# Side-chain chemistry of a minibinder for an actinomycete N-acetyltransferase

The site considered here, on the ribosomal-protein-alanine N-acetyltransferase of Actinomycetota, mixes acidic side chains with aromatic and aliphatic ones. A binder must cover the nonpolar surface without stranding the nearby polar groups, which give up water when the complex forms. All structures are modeled, and every statement about binding is a prediction drawn from them rather than a measurement.

Target sequence: MEIAPLKKKDLRSIVAIEKASFPEPWSEALLRSELDAGESRRYTKAVIDKNIVGYLGLMFVDDEVHVNTLAVLPDARGKGVASRLLLDGIRASLERAAIHMTLEVAVTNEGAQGLYRRFGMAPVGVRRGYYAQGEDALVMWARDLDSEIECARRDVIAESLGLTL

Starting 70-residue binder: MKEEPSAEELLKEGLKYFRRLKEKFKDDPPFQRHSEEFFLEVLKEWIESGAVKNFRQLYFRVFRFMGGRA

Co-folded model of the target and the binder:
Amino acid sequence: MEIAPLKKKDLRSIVAIEKASFPEPWSEALLRSELDAGESRRYTKAVIDKNIVGYLGLMFVDDEVHVNTLAVLPDARGKGVASRLLLDGIRASLERAAIHMTLEVAVTNEGAQGLYRRFGMAPVGVRRGYYAQGEDALVMWARDLDSEIECARRDVIAESLGLTL
Amino acid sequence: MKEEPSAEELLKEGLKYFRRLKEKFKDDPPFQRHSEEFFLEVLKEWIESGAVKNFRQLYFRVFRFMGGRA
């Protein structure tokens, strides 16, 4: 499995993943706009056997990193793809002193919530009716990602995937 | 010292940017989902809590509010 920068040539594959992952997928135009947004953004893909199986979109605001989107193809789940994307994304965030991570996730998305909790994220609030058909969003934060405790947490995750950080 | 925008300036600019993003991404349902009334309630909370103090923070938070999904 390789993690690499997402490129404009990848957009057809990413649109397909969006449609498979979200009830209200992002358009190609929005994705292209994000790739053109410069250094405030970091979009990466996960590749298995030359196929794009997932992607992560990050936005940097001062010492914060915001997860704008994270998706993995259903057929590629259970292979540590999302964890691998997040490990890479947090490494890059720390290199630019973005040490606090935040995101919104559907209250019904137990798999994603479990993943984020493993990475040290905790809920801090609910945005009622945030998603389609009035579904609520859980607001999650991880603070001080550069701390020894949080670095050790990610070392354990990396070891479980056969990686060295 | 830099002068920070007032709460009124942040509200005005935030609403302007919200409308701009709705128009720019009119073919993206996430950007069409929320009313101006709902957005303004959230924007006021950000300003009151100090989560938004300047236009840079404003623009990024408005974008994530409308389109973010993880």
């Amino acid at each position: 499995m390789e993690i690499a920068p997402l490129k404009k040539k990848d957009l057809r594959s990413i649109v397909a993943i969006e449609k498979a992952s979200f009830p209200e997928p992002w358009s190609e135009a929005l994705l292209r706009s994000e790739l053109d947004a410069g250094e405030s953004r970091r979009y990466t893909k996960a590749v298995i056997d030359k196929n794009i199986v997932g992607y992560l979109g990050l936005m940097f605001v001062d010492d914060e990193v915001h997860v704008n989107t994270l998706a993995v193809l259903p057929d590629a789940r259970g292979k540590g793809v999302a964890s691998r994307l997040l490990l890479d994304g947090i490494r890059a965030s720390l290199e630019r002193a973005a040490i606090h991570m935040t995101l919104e996730v559907a209250v019904t998305n137990e798999g994603a919530q479990g993943l984020y909790r493993r990475f040290g994220m905790a809920p801090v609030g609910v945005r009622r009716g945030y998603y389609a058909q009035g579904e609520d969003a859980l607001v999650m934060w991880a603070r001080d990602l550069d701390s020894e405790i949080e670095c050790a947490r990610r070392d354990v995750i990396a070891e479980s995937l056969g990686l060295t950080l | 010292m830099k002068e920070e925008p007032s709460a009124e300036e942040l509200l005005k600019e935030g609403l302007k940017y919200f409308r701009r993003l709705k128009e720019k991404f009119k073919d993206d349902p996430p950007f069409q989902r929320h009313s101006e009334e709902f957005f303004l309630e959230v924007l006021k909370e950000w300003i009151e809590s100090g989560a938004v103090k300047n236009f840079r923070q404003l623009y990024f938070r408005v974008f994530r509010f409308m389109g973010g999904r993880a």

Each variant carries one substitution in the binder and is compared with the parent sequence, the best design up to that point.

## The binder's C-terminus and helix 3

A70I enlarges the terminal residue, which rests against target V67, L103 and Y116 and hydrogen-bonds through its backbone to E104 and Y116. The substitution is predicted to be neutral and is not kept. Isoleucine leaves that site and only grazes target F22, A106 and Y131. A new backbone hydrogen bond from binder G68 to target Y130 may offset the loss.

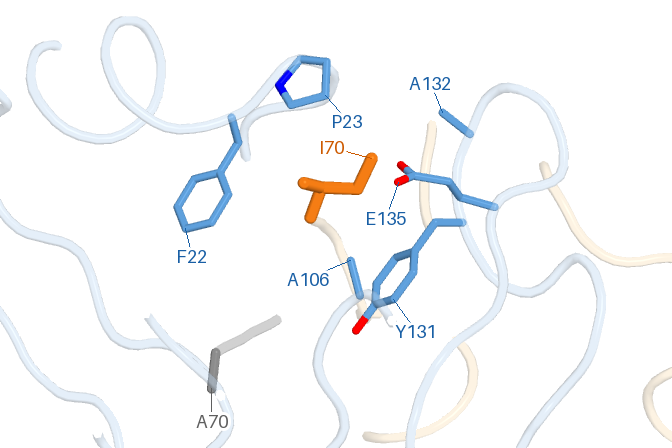
A70I near target F22, A106 and Y131, with the old binder overlaid on the new pose; in close-ups the old side chain is gray, the new one orange and target residues blue. The close-ups each come from a single predicted structure, whose polar contacts are dashed; the discussion ignores those that don't recur across predictions.

R64S shortens a helix 3 arginine that hydrogen-bonds to target H66 and T102 and forms a salt bridge with E104. This variant is predicted to bind better and becomes the parent sequence. Serine keeps contact with target H66 and the backbone hydrogen bond to Y130, while binder F60 and F63 gain contacts on the target's strands. The smaller residue may let the helix settle more favorably.

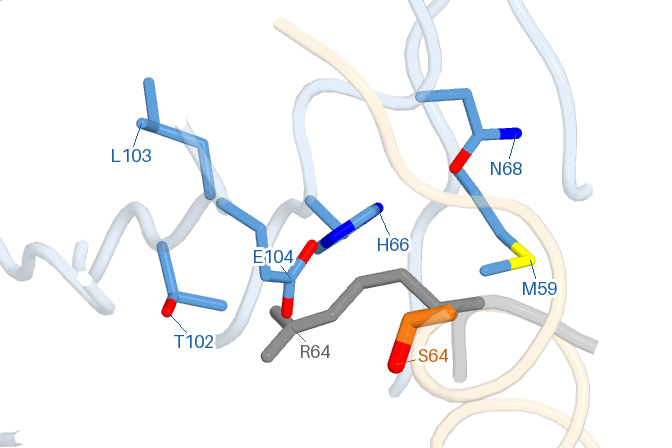
R64S beside target H66, T102 and E104.

R61K alters a helix 3 residue that pairs with target E64 and lies against W141. Predicted affinity is lower. Lysine retains the salt bridge but loses the tryptophan contact, suggesting that the broad, flat guanidinium group offers something beyond charge.

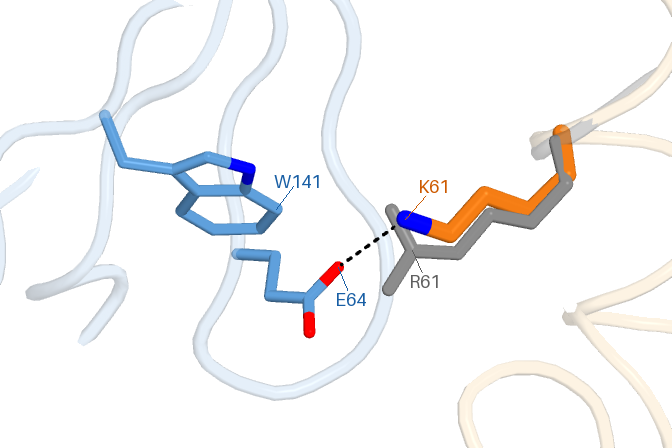
R61K with target E64 and W141.

R56K makes the same exchange earlier in the helix, at a salt bridge with target D62. Here predicted binding is essentially unchanged, and arginine stays. Lysine preserves the ion pair and adds contact with target V61, so either cation appears adequate.

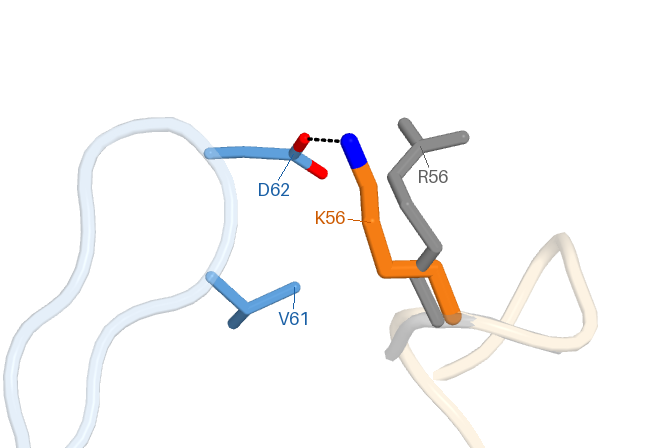
R56K with target V61 and D62.

## Helix 1, the adjoining loop and the strand-facing side of helix 3

K24R replaces a helix 1 lysine that hydrogen-bonds to target S33. The change is predicted to be neutral and is not adopted. Arginine makes the same bond, which either donor can supply.

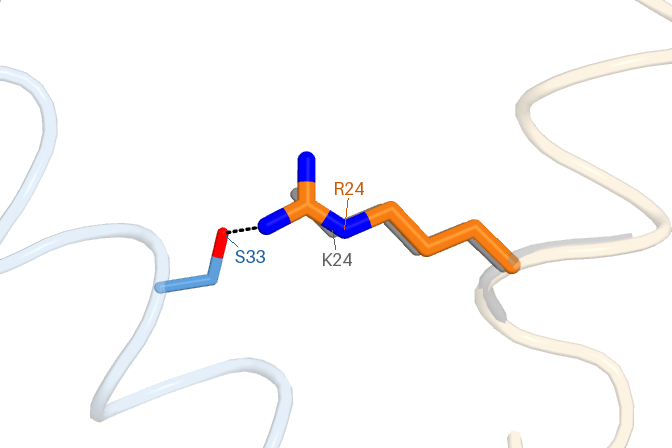
K24R next to target S33.

F60E puts a carboxylate in place of a helix 3 ring that covers target M59, F60, V61, V65 and H66. The variant is a poorer predicted binder. Glutamate still touches target M59 and V61 and gains a salt bridge with R41, but this probably does not repay the cost of desolvating a charge against nonpolar side chains.

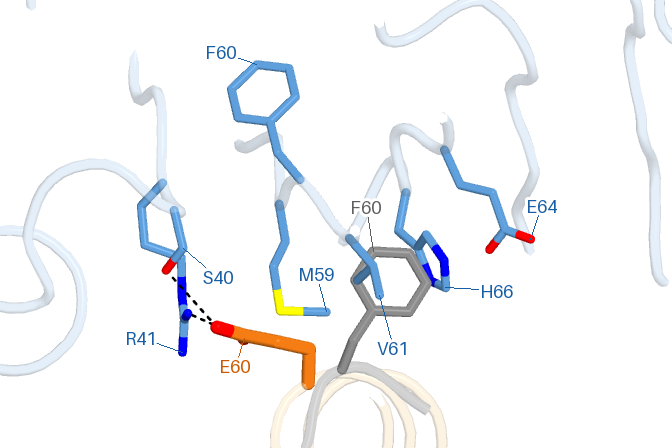
F60E among target R41, M59, V61 and H66.

F60H substitutes a smaller, polar ring over the same patch. It is predicted to bind worse. Histidine reaches only target M59 and V61, and binder S64 loses its backbone hydrogen bond to target Y130, although new contacts appear elsewhere. As with glutamate, polarity may be the liability.

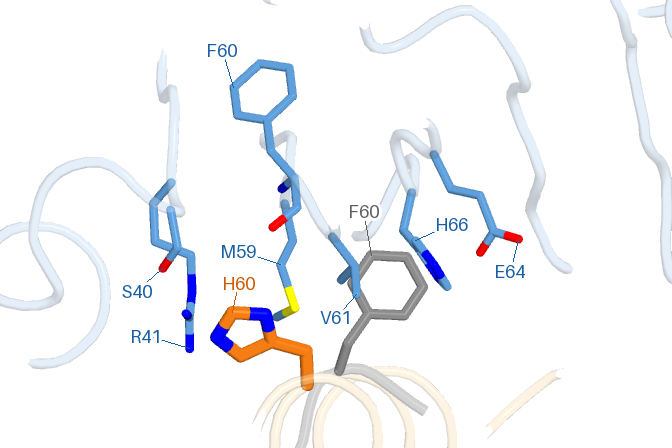
F60H among target M59, F60, V61 and H66.

P30R replaces a proline, in the loop after helix 1, that sits against target E24. Predicted affinity is far lower. The model cannot place this variant reliably, so no contacts can be interpreted; one possibility is that proline's rigidity shapes the loop.

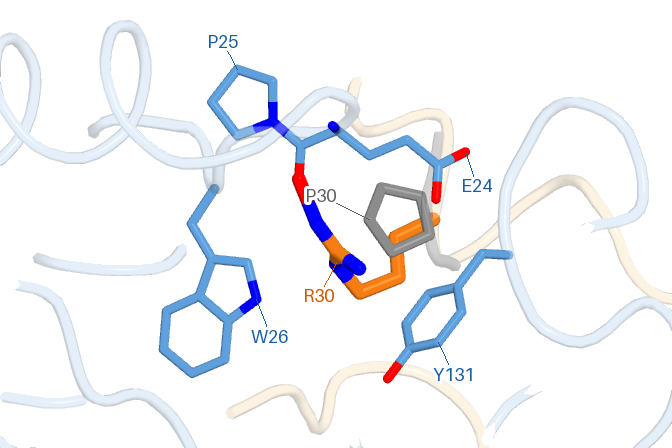
P30R near target E24, P25 and W26.

R61Y exchanges the arginine that contacts target E64 and W141 for an uncharged aromatic residue. The substitution is predicted to be beneficial and is carried forward. Tyrosine hydrogen-bonds to target E64, with no W141 contact. Taken with the lysine result, this suggests that a planar hydrogen-bond donor matters more than positive charge.

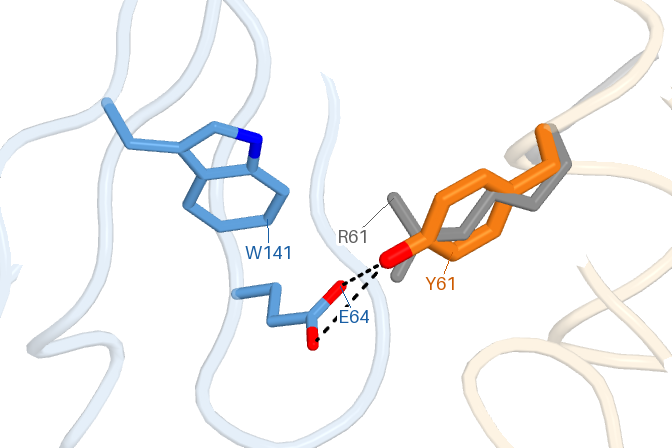
R61Y with target E64 and W141.

F60A removes the ring that, in this parent sequence, spans target M59, F60, V61, E64, V65 and H66. Predicted affinity is higher, and alanine is retained. Its methyl group touches target M59 and V61, while binder Q57 gains contact with target V61 and binder Y61 with target E64 and H66. Alanine favors helices and, unlike glutamate or histidine, brings no polar group to the patch; it may also make room for its neighbors.

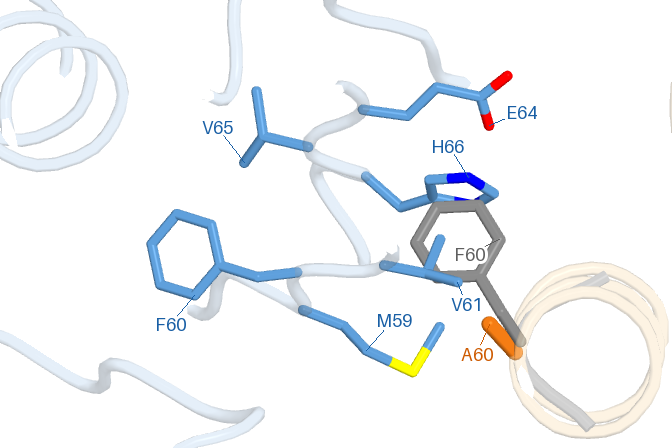
F60A facing target M59, V61, E64 and H66.

## The C-terminal loop and the end of helix 3

R69A truncates a loop arginine that forms a salt bridge with target E18, hydrogen-bonds to T69 and lies against F22, W26 and Y131. The variant is predicted to bind much worse. Only backbone hydrogen bonds remain, to target N68 and Y131, and binder A70 loses contact with target V67 and L103. Arginine probably anchors the tail by satisfying both the acid and the surrounding aromatic rings.

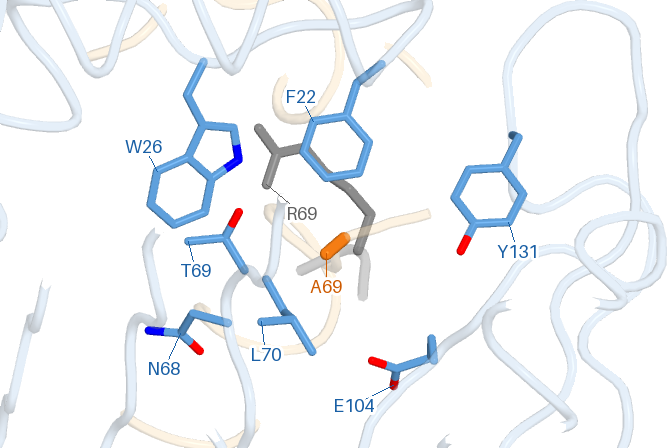
R69A among target F22, W26, T69 and Y131.

F63K replaces a helix 3 phenylalanine nestled against target L30, E34, M59 and N68. This is predicted to be deleterious. Lysine pairs with target E34 but comes close to the like charge of R41, and binder S64 loses its hydrogen bonds to target H66 and N68. The salt bridge apparently cannot make up for the repulsion and the lost packing.

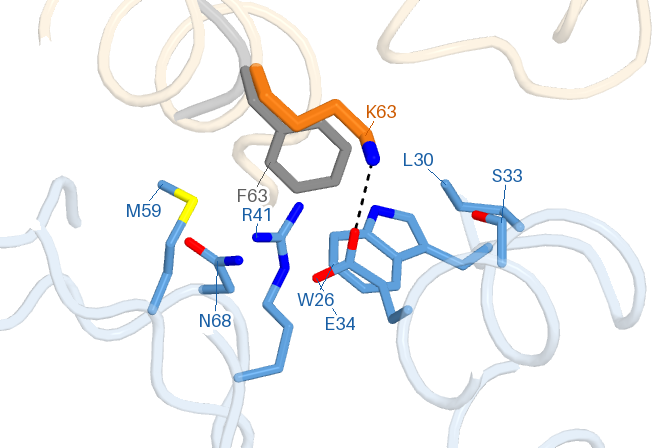
F63K among target L30, E34, R41 and M59.

S64R restores arginine where serine hydrogen-bonds to target H66 and N68. Predicted affinity is about the same, so serine stays. Arginine keeps the bond to target H66 and recovers the T102 contact and E104 salt bridge. Serine's earlier advantage thus seems to depend on context, perhaps on binder positions 60 and 61, which have since changed.

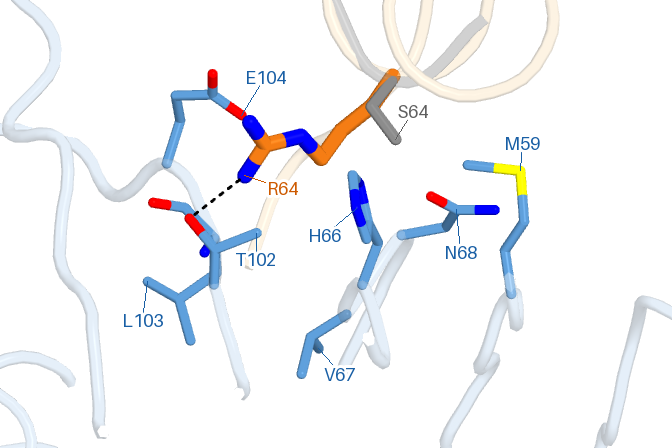
S64R beside target H66, N68, T102 and E104.

## The loop after helix 1 and the middle of helix 3

R33H alters a loop residue that forms a salt bridge with target E24, lies against Y130 and Y131, and hydrogen-bonds to the Y130 backbone. Predicted binding is comparable, and the parent sequence stands. Histidine keeps the backbone bond and the target Y131 contact, so the lost salt bridge may contribute little.

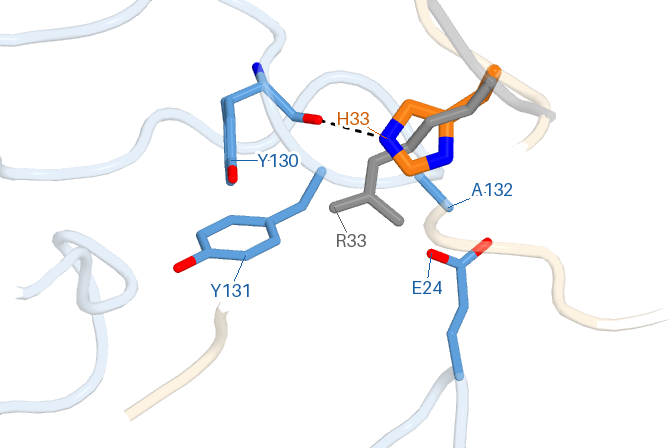
R33H near target E24, Y130 and Y131.

F25Y adds a hydroxyl to a loop ring resting on target L30 and S33. It is predicted to be neutral and is not kept. Tyrosine preserves the packing and hydrogen-bonds to target S33, plausibly just replacing a bond to water.

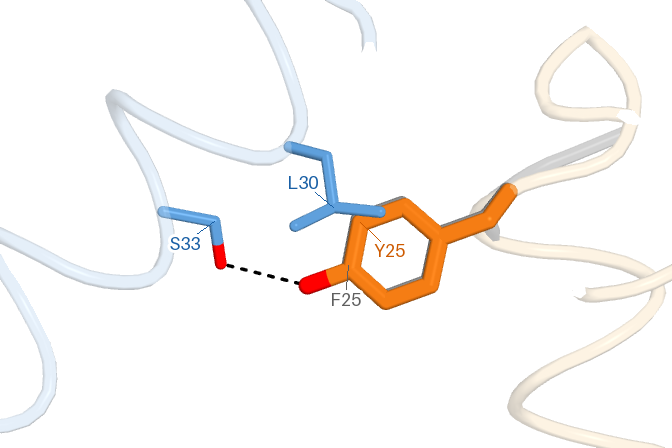
F25Y against target L30 and S33.

P30R, now made in the parent sequence containing A60 and Y61, again replaces the proline against target E24. The variant is a much poorer predicted binder. Arginine contacts target E24 and W26 and hydrogen-bonds to the E24 backbone, but binder D28 loses contact with target L30, and binder P29 with target E24. These losses support the inference that proline organizes the loop.

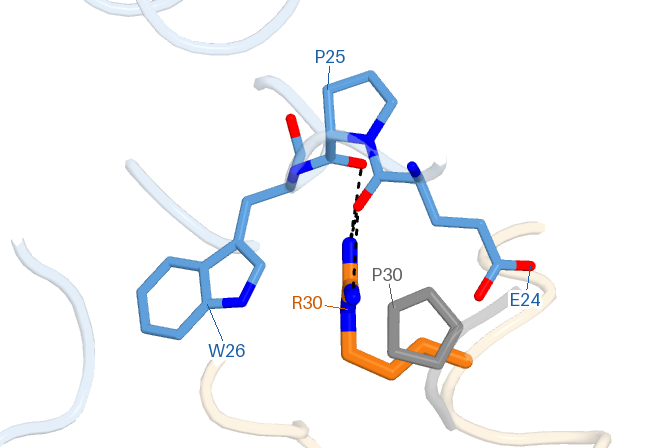
P30R with target E24, P25 and W26.

Y61D places a short acid where tyrosine hydrogen-bonds to target E64 and leans on E64 and H66. Predicted affinity is much lower. Aspartate only brushes target H66, and the hydrogen bond from binder Q57 to target D62 disappears. Unlike tyrosine, arginine or lysine, aspartate offers no donor to target E64 and is likely repelled by this acidic region.

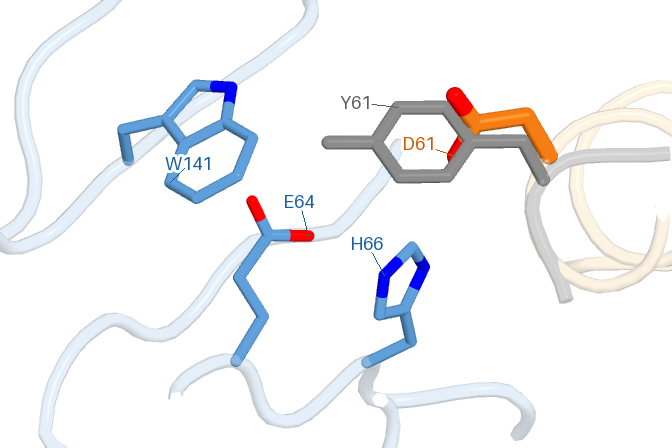
Y61D near target E64, H66 and W141.

F63L exchanges the ring against target L30, E34, M59 and N68 for an aliphatic side chain. The substitution is predicted to be strongly deleterious. Leucine touches only target M59, and binder S64 loses its backbone hydrogen bond to target Y130. Hydrophobicity alone seems insufficient: neither leucine nor lysine reproduces the ring's reach, though lysine's salt bridge may soften its loss.

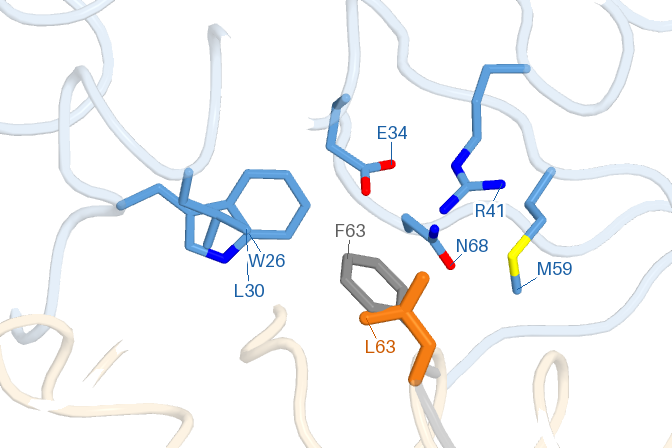
F63L among target L30, E34, M59 and N68.

## What the predictions favor

The best design combines R64S, R61Y and F60A. It is predicted to bind far better than the starting binder, and its interface is modeled with confidence.

Final sequence: MKEEPSAEELLKEGLKYFRRLKEKFKDDPPFQRHSEEFFLEVLKEWIESGAVKNFRQLYAYVFSFMGGRA

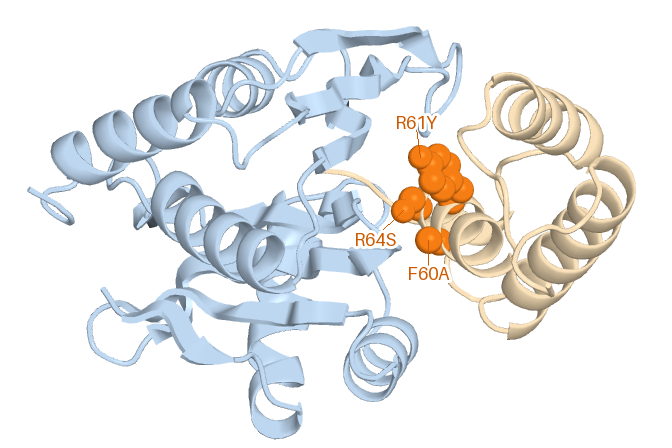
The final complex, with the target pale blue, the binder pale orange and side chains that differ from the start shown as orange spheres.

The predictions favor an interface carried by binder R69, F63 and P30: a long cation serving target E18 and the aromatics F22, W26 and Y131; an aromatic ring spanning target L30 and M59; and a rigid loop residue against target E24. On the target's strands, they favor a small nonpolar residue at binder position 60, facing M59 and V61, and an aromatic hydrogen-bond donor at position 61, facing E64. Serine and arginine both suit position 64 in the final context, and the tested alternatives at binder positions 24, 25, 33, 56 and 70 are tolerated without predicted gain.

The changes to avoid are polar residues at binder position 60, aspartate or lysine at 61, loss of the ring at 63, truncation of R69 and arginine in place of P30. At this site, a new salt bridge does not improve predicted binding when it comes at the expense of nonpolar packing.